# Fitting a helical minibinder to a Cytophagales response regulator

A surface of alanine, isoleucine and leucine edged with charged side chains poses an awkward chemical problem: a binder has to cover the nonpolar part without burying unpaired charges at the rim. Here that surface belongs to a response regulator transcription factor from Cytophagales, and the binder is an 82-residue, three-helix miniprotein. Every structure and binding outcome described here is computed rather than measured.

Target sequence: MIRTILADDHKLFCDGLERVLNDSGHFQVVQKFYNGQSLLEKMQAYNADLLIIDVEMPAINGFDAIKRIRLNNNTSKIVVLSMHEESVFSQEAFMLGADAYLNKSMESMQLIDSLLKTCQGAKLFPAASMTTKIESPFSEREQEILRLIASGKTSEQIAERLKISHLTVKAHRRNMMRKLNVNNAAELITKALEMGFLYRLSQ

Starting binder: SPDDEAEEAAERARRVLAEYEEVFSDYPRRGDPEAYRIMFRAILAARIAGALLFTGLAASPEGRRAADELQELIDEYRRRNQ

In silico complex, binder last:
Amino acid sequence: MIRTILADDHKLFCDGLERVLNDSGHFQVVQKFYNGQSLLEKMQAYNADLLIIDVEMPAINGFDAIKRIRLNNNTSKIVVLSMHEESVFSQEAFMLGADAYLNKSMESMQLIDSLLKTCQGAKLFPAASMTTKIESPFSEREQEILRLIASGKTSEQIAERLKISHLTVKAHRRNMMRKLNVNNAAELITKALEMGFLYRLSQ
Amino acid sequence: SPDDEAEEAAERARRVLAEYEEVFSDYPRRGDPEAYRIMFRAILAARIAGALLFTGLAASPEGRRAADELQELIDEYRRRNQ
């Protein structure tokens, strides 16, 4: 049974969602919170595997709650459940470390399936809001180099840190620029941020 | 000179980013989806402007555009909250 916390200021919605989740046979709702402050103060007592969080809670909103939860190295799965469809909302949820962004209007069966997939490791975000629906074009080594470029390291500093040649670093930089169809470091950094390849990672 | 322009762009980016931190210190609590839209666009613009400032690229076209957009979003947000 997946231990689940619901956080949403609409009590009737929480009661209905609790019934759907408990009746599924996969989830156990262990607590409901109706504002972000009480969620943050009390959530540790319940040892939840899954947090379902609304964006527009009173006191502390859902995005601020997610940020604080992740700063405390909490590893629970976080699902944002929202009526907002604009990609800026789901992109911010993704950048803050949520595992899924789902619409409150989803039918119950579809919602259960999505929550199960999320608990198994899927990252579920609307396609229009995710810059990474297509897999990252960068190898693990390229991703390391990209982070170092974005931290202000020169090719020489990167080569020294990674214990590889300066020519190898330059080849990786050229390959990344080719993959994003850009011609310089400023374009590379900008496009990588816009596409989510430099977004905050959960670890 | 190019060096003066680079330092001027860096100083402008630092100023806009400091103003961003002050204006967007907390998320809107409820009831204004347009305020959230402005804030999240500002977050992205600030990440770009900050990354390009930190890497010495504030004077690049991308750095100048990010700082300009961030300033416009700050001004728009303030007008909504009057």

In the starting model, binder Ile48, Leu52 and Leu57 lie along the target helix that carries Ala185 through Leu193. Binder Phe54 and Thr55 reach the neighbouring helix end around target Ala150, while binder Tyr27, Tyr36 and Phe40 gather on a separate patch around target Phe63.

## The middle of helix 2

Round 1 changes binder Tyr27 to Arg and Arg47 to Tyr. Tyr27 lies against target Asn61 and Phe63 and hydrogen bonds to Glu92, which also forms a salt bridge with Arg47. Once both changes are in the sequence, predicted affinity is lower than for the starting design, our first reference. No reliable pose emerges, so disruption around Glu92 is only a possible cause.

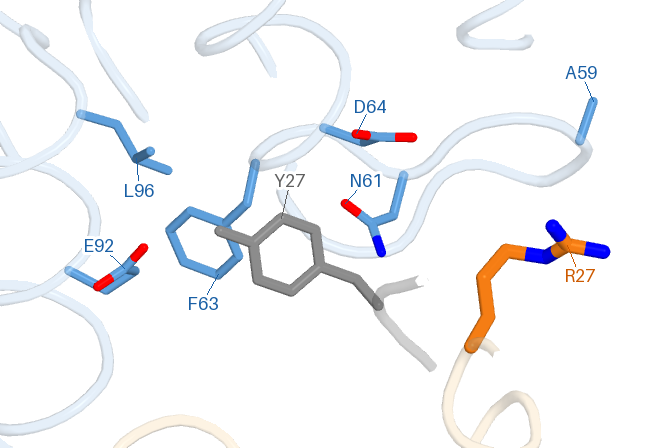
Binder Tyr27 to Arg, laid onto the earlier pose, with the old side chain gray, the new one orange and target residues, including Asn61, Phe63 and Glu92, blue. In every panel, a dashed line is a polar contact in that particular model; some don't hold up in repeat predictions, and the text doesn't count them.

Round 2 changes Arg47 to Lys and Leu57 to Ile, altering the partner of target Glu92 and a loop residue resting on target Ala185 and Ala186. The predicted result is a loss relative to the reference. Conservative as both changes look, the binder cannot be placed with confidence, and neither can be blamed alone.

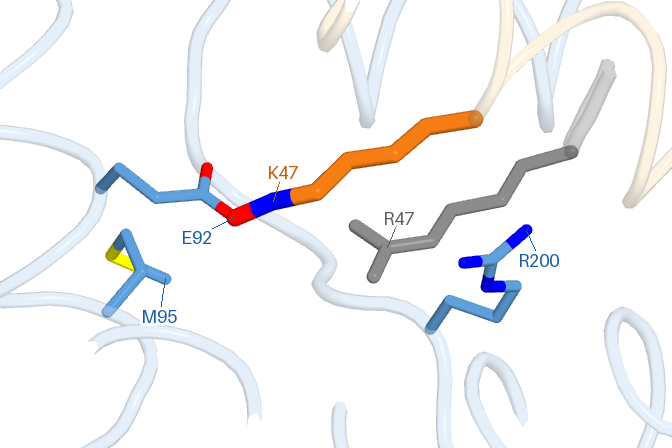
Binder Arg47 to Lys, with target Glu92, Met95 and Arg200.

Round 3 changes only Arg47 to Ser, again at the salt bridge to target Glu92. Introduced into this binder, it improves predicted binding, and the variant becomes the reference. The pose shifts: Ser47 sits against target Leu193 and Arg200, binder Arg30 reaches target Glu56, and binder Pro33 meets target Glu86 and Phe89. A small side chain probably lets helix 2 settle against Leu193, which seems worth more than the salt bridge.

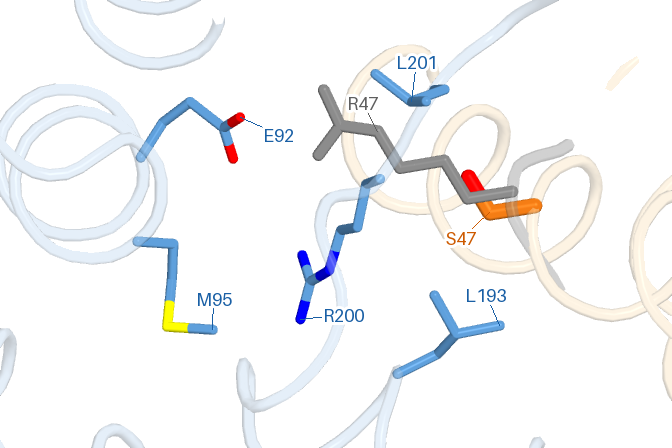
Binder Arg47 to Ser, with target Glu92, Leu193, Arg200 and Leu201.

## The aromatic patch

Round 4 changes Phe40 to Glu and Ser47 to Gln. The ring touches target Phe63, Val88 and Glu92, and the serine touches target Leu193 and Arg200. The binder is now expected to bind less readily. In a shifted pose, Glu40 hydrogen bonds to target Ser87 and keeps Val88 but leaves Phe63, while Gln47 retains the serine's neighbours. Binder Tyr27, Pro33 and Arg37 also lose contacts, which the new hydrogen bond may not repay.

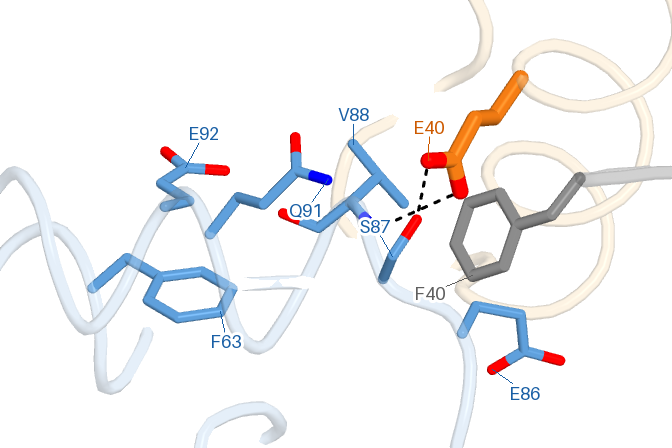
Binder Phe40 to Glu, with target Phe63, Ser87, Val88 and Glu92.

Round 5 changes Pro33 to Val, Phe40 to Tyr and Ala51 to Gly. Pro33 rests on target Glu86 and Phe89, Phe40 occupies the Phe63 patch, and Ala51 grazes target Ala150, Ile189 and Leu193. Predicted binding deteriorates sharply against the reference. There is no dependable pose to inspect, although glycine within a helix commonly destabilizes it.

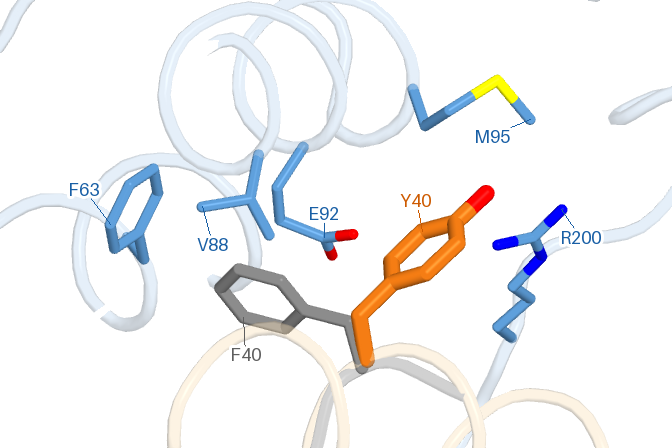
Binder Phe40 to Tyr, laid onto the earlier pose, with target Phe63, Val88 and Glu92.

Round 6 changes Arg30 to Glu, at a salt bridge with target Glu56, and Phe40 to Leu, on the Phe63 patch. With these in place, computed affinity is lower. Glu30 has no persistent partner, Leu40 only brushes target Val88, and the shifted binder lifts Leu44 and Ser47 off target Leu193. Repulsion from Glu56 and the smaller nonpolar side chain could both contribute.

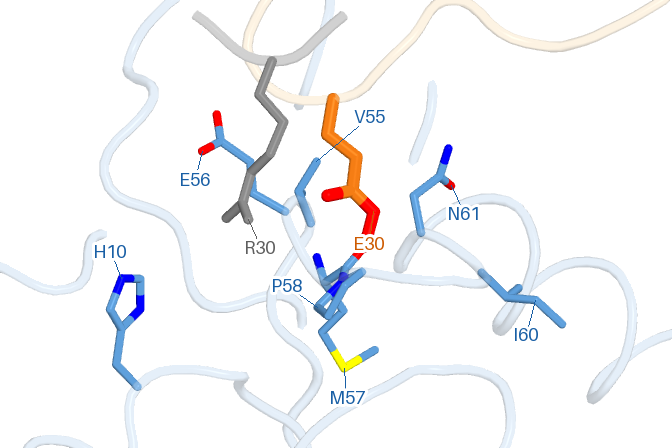
Binder Arg30 to Glu, with target His10, Glu56 and Pro58.

## The far end of helix 2

Round 7 changes Ala6 to Glu, Phe54 to Arg and Thr55 to Asn. Ala6 has no lasting target contact, Phe54 leans on target Ser151, and Thr55 lies on target Ala150 and Gly152. The prediction is a gain over the reference, and all three changes are carried forward.

Arg54 now hydrogen bonds to the backbone of target Ala150 while still covering Ser151. Asn55 bonds to the backbone of target Ile149 and touches Ile189, and binder Ala51 closes onto Ala150. Carbonyls at the end of a helix often lack internal partners, so these donors plausibly suit the site, though no change is tested alone.

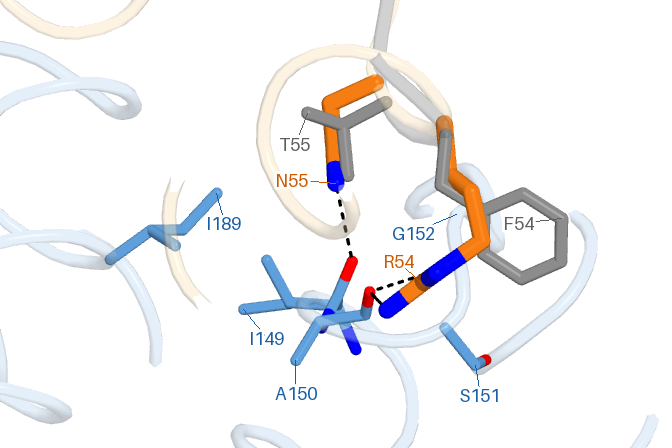
Binder Thr55 to Asn and Phe54 to Arg, with the old binder laid onto the new pose beside target Ile149, Ala150, Ser151 and Ile189.

## The turn between helices 1 and 2

Round 8 changes Pro28 to Lys, at a position with no steady target partner. This impairs modelled binding. The lysine finds no partner either, but the pose shifts. Contacts do not explain the loss; perhaps proline helps shape the end of helix 1.

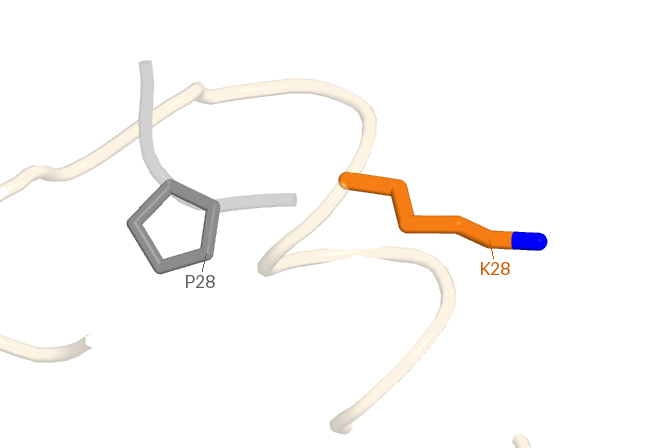
Binder Pro28 to Lys, with no target residue near enough to draw.

Round 9 changes Glu34 to Ala, another residue without a stable target contact. The binder is predicted to bind about as before, and the reference stays. Ala34 is equally unengaged, suggesting that this charge matters little to the interface.

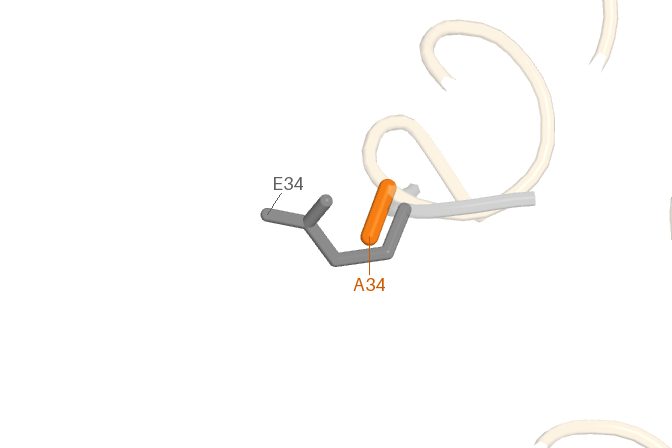
Binder Glu34 to Ala, with no target residue within drawing range.

## Along helix 2 and into the following loop

Round 10 changes Tyr36 to Asn, Phe40 to Arg and Asn55 back to Thr. Tyr36 skims target Glu56 and Phe89, Phe40 touches target Phe63, and Asn55 holds the target's Ile149 backbone and Ile189. Computed binding falls far below the reference. In a shifted pose, Asn36 meets target Ser105, and Arg40 lies on target Met83 and pairs with Glu85. Thr55 touches target Ala150 and Ile189 without the backbone hydrogen bond, and binder Ala51 loses Ala150. The new salt bridge apparently cannot offset what is given up.

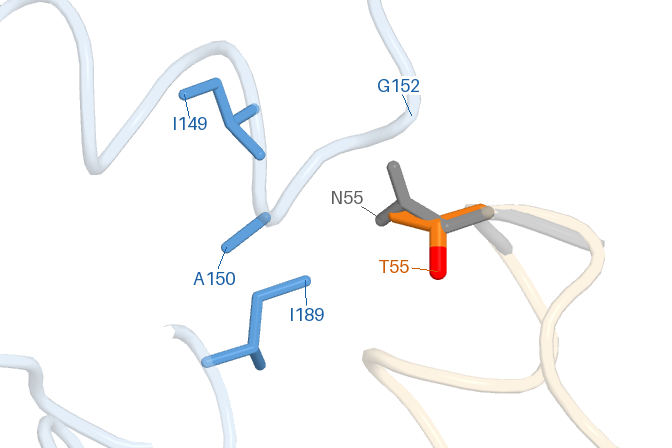
Binder Asn55 to Thr, with target Ile149, Ala150, Gly152 and Ile189.

Round 11 changes Ser47 to Thr, Leu57 to Lys and Glu62 to Gln. Ser47 touches target Leu193, Leu57 covers target Ala185 and Ala186, and Glu62 lies on target Ala186 and Thr190, near the like charge of Glu187. Once these are in, predicted affinity is much lower, with no trustworthy pose. Any relief of repulsion may be outweighed by a charge over the alanines or a branched side chain at position 47.

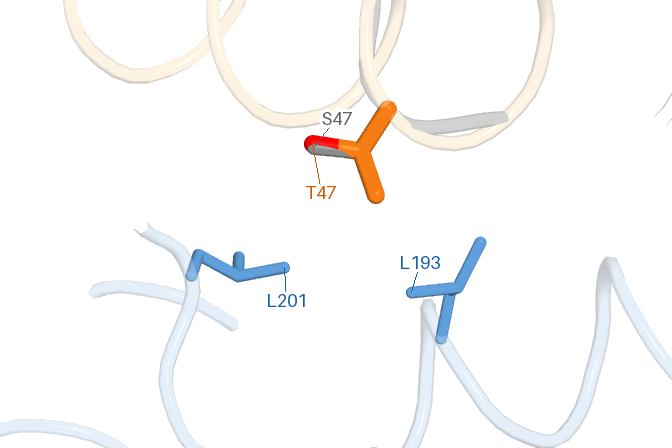
Binder Ser47 to Thr, laid onto the earlier pose, with target Leu193 and Leu201.

## Helix 1 and the adjoining half of helix 2

Round 12 changes Arg29 to Val and Tyr36 to His. Both make only glancing contact, Arg29 with target Pro58 and Ala59, and Tyr36 with target Glu56 and Phe89. The computed result is near parity, so the reference is kept. Val29 has no regular partner, while His36 settles on Phe89. As the pose shifts, binder Tyr20, Glu21 and the Phe24 backbone make polar contacts with target Asp64, Arg68 and Asn61, respectively. Such bonds may do little more than replace those to water.

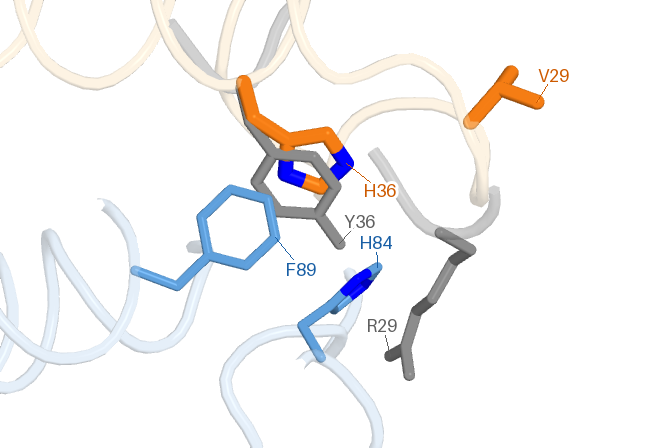
Binder Tyr36 to His and Arg29 to Val, with target His84 and Phe89.

Round 13 changes Pro33 to Phe, Tyr36 to Asp and Leu44 to Tyr. Pro33 by now has no steady contact, Tyr36 still skims target Glu56 and Phe89, and Leu44 lies against target Leu193 and Glu194. Together they severely impair predicted binding. The binder adopts a different pose, with Phe33 among target Phe13, Gly16, Leu17, Val20 and Ser108, Asp36 grazing target Leu12 and Phe13, and Tyr44 on target His84 and Glu194. The added ring at 33 may draw the binder toward a competing nonpolar patch.

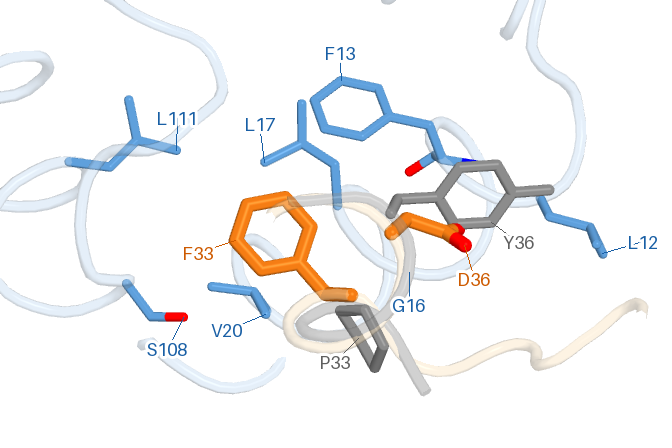
Binder Pro33 to Phe and Tyr36 to Asp, with target Leu12, Phe13, Leu17 and Val20.

Round 14 changes Phe24 to Arg and Ile43 to Leu, where neither old residue consistently touches the target. The binder is now expected to bind more readily, and this becomes the reference. With a shift in pose, Leu43 lies against target Arg200, Arg24 brushes target Ser202, and binder Tyr20 also meets Ser202. Engaging the target's C-terminal tail is the likely benefit, though the two changes cannot be separated.

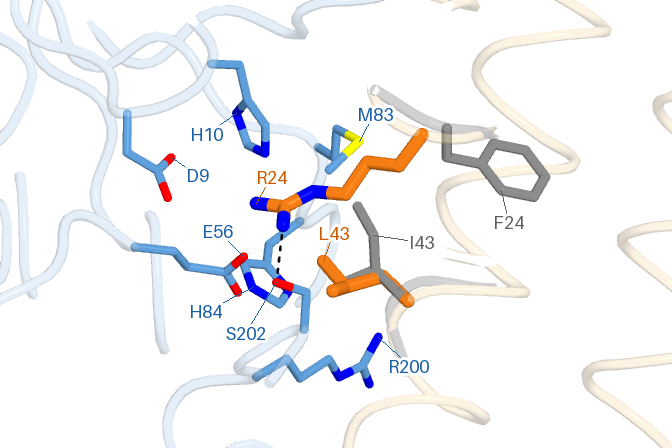
Binder Ile43 to Leu and Phe24 to Arg, with target residues including Arg200 and Ser202.

## The target's tail and the alanine patch

Round 15 changes Leu43 to Tyr and Leu57 to Lys, replacing the leucines on target Arg200 and on target Ala185 and Ala186. Modelled binding deteriorates steeply, and no convincing pose is found. Lys57 has now appeared in two large predicted losses, which suggests that the alanines need nonpolar cover, although other changes accompany it each time.

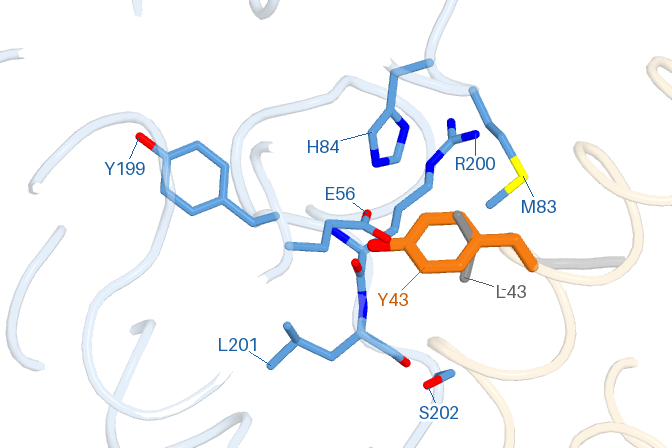
Binder Leu43 to Tyr, laid onto the earlier pose, with target Tyr199, Arg200 and Leu201.

Round 16 changes Arg24 back to Phe and Leu43 to Phe, where the old residues brush target Ser202 and rest on target Arg200. With both rings present, predicted affinity is lower. Phe24 makes no lasting contact, and Phe43 only grazes target Lys67. The shifted binder pairs Arg30 with target Asp9 and returns Phe40 to target Phe63 and Val88, but its Tyr20 leaves Ser202 and its Ser47 loses a hydrogen bond to the target's Leu201 backbone. The tail appears to be the more valuable hold.

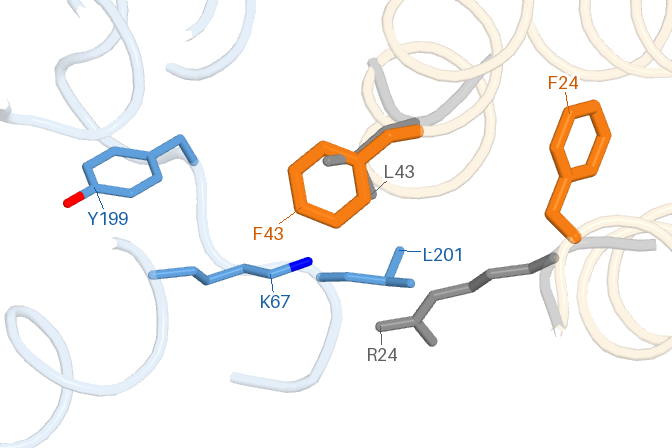
Binder Leu43 to Phe and Arg24 to Phe, with target Lys67, Tyr199 and Leu201.

Round 17 changes Glu21 to Asn, Leu52 to Met and Ser60 to Phe. Glu21 just reaches target Ser202 and Gln203, Leu52 sits on target Ala186 and Ile189, and Ser60 skims Ala186. The predicted result is a large loss. Asn21 still brushes Ser202, Met52 keeps the leucine's partners, and Phe60 presses on Ala186, while binder Asn55 loses Ile189. Crowding is possible, but these modest differences hardly explain so large a drop.

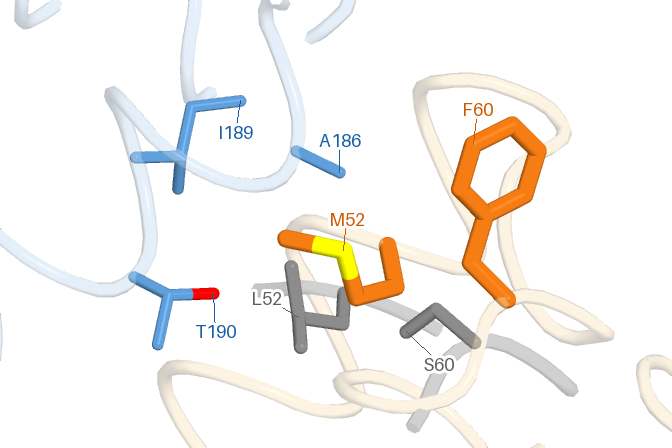
Binder Leu52 to Met and Ser60 to Phe, with target Ala186, Ile189 and Thr190.

## The whole interface

The best design is that of round 14, predicted to bind far better than the start. It carries Ala6 to Glu, Phe24 to Arg, Ile43 to Leu, Arg47 to Ser, Phe54 to Arg and Thr55 to Asn, and its interface is modelled with confidence.

Final binder: SPDDEEEEAAERARRVLAEYEEVRSDYPRRGDPEAYRIMFRALLAASIAGALLRNGLAASPEGRRAADELQELIDEYRRRNQ

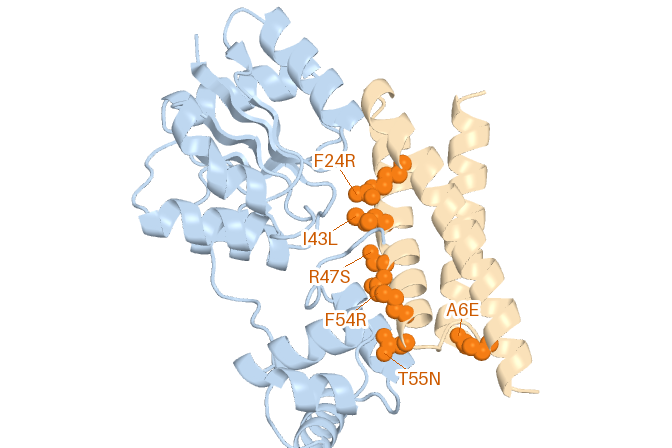
The final complex, with the target pale blue, the binder pale orange and side chains that differ from the start as orange spheres.

The predictions favor an aliphatic core, with binder Leu44, Ile48, Leu52 and Leu57 covering the target helix from Ala185 to Glu194 and binder Glu62 alongside. At one edge they favor hydrogen bond donors, Arg54 and Asn55, facing the target backbone at Ala150 and Ile149. At the other they favor a small polar residue at 47, where serine fits against target Leu193 and bonds to the Leu201 backbone, while binder Leu43 and Tyr20 hold target Arg200 and Ser202. Of the retained changes, only Ser47 is tested by itself.

They disfavor replacing binder Pro28 with lysine and, on the weaker evidence of combined changes, larger residues at 47, lysine at 57, glycine at 51, and aromatic rings at 33, 43, 44 or 60. New salt bridges elsewhere do not appear to compensate for loosening the core or its backbone hydrogen bonds.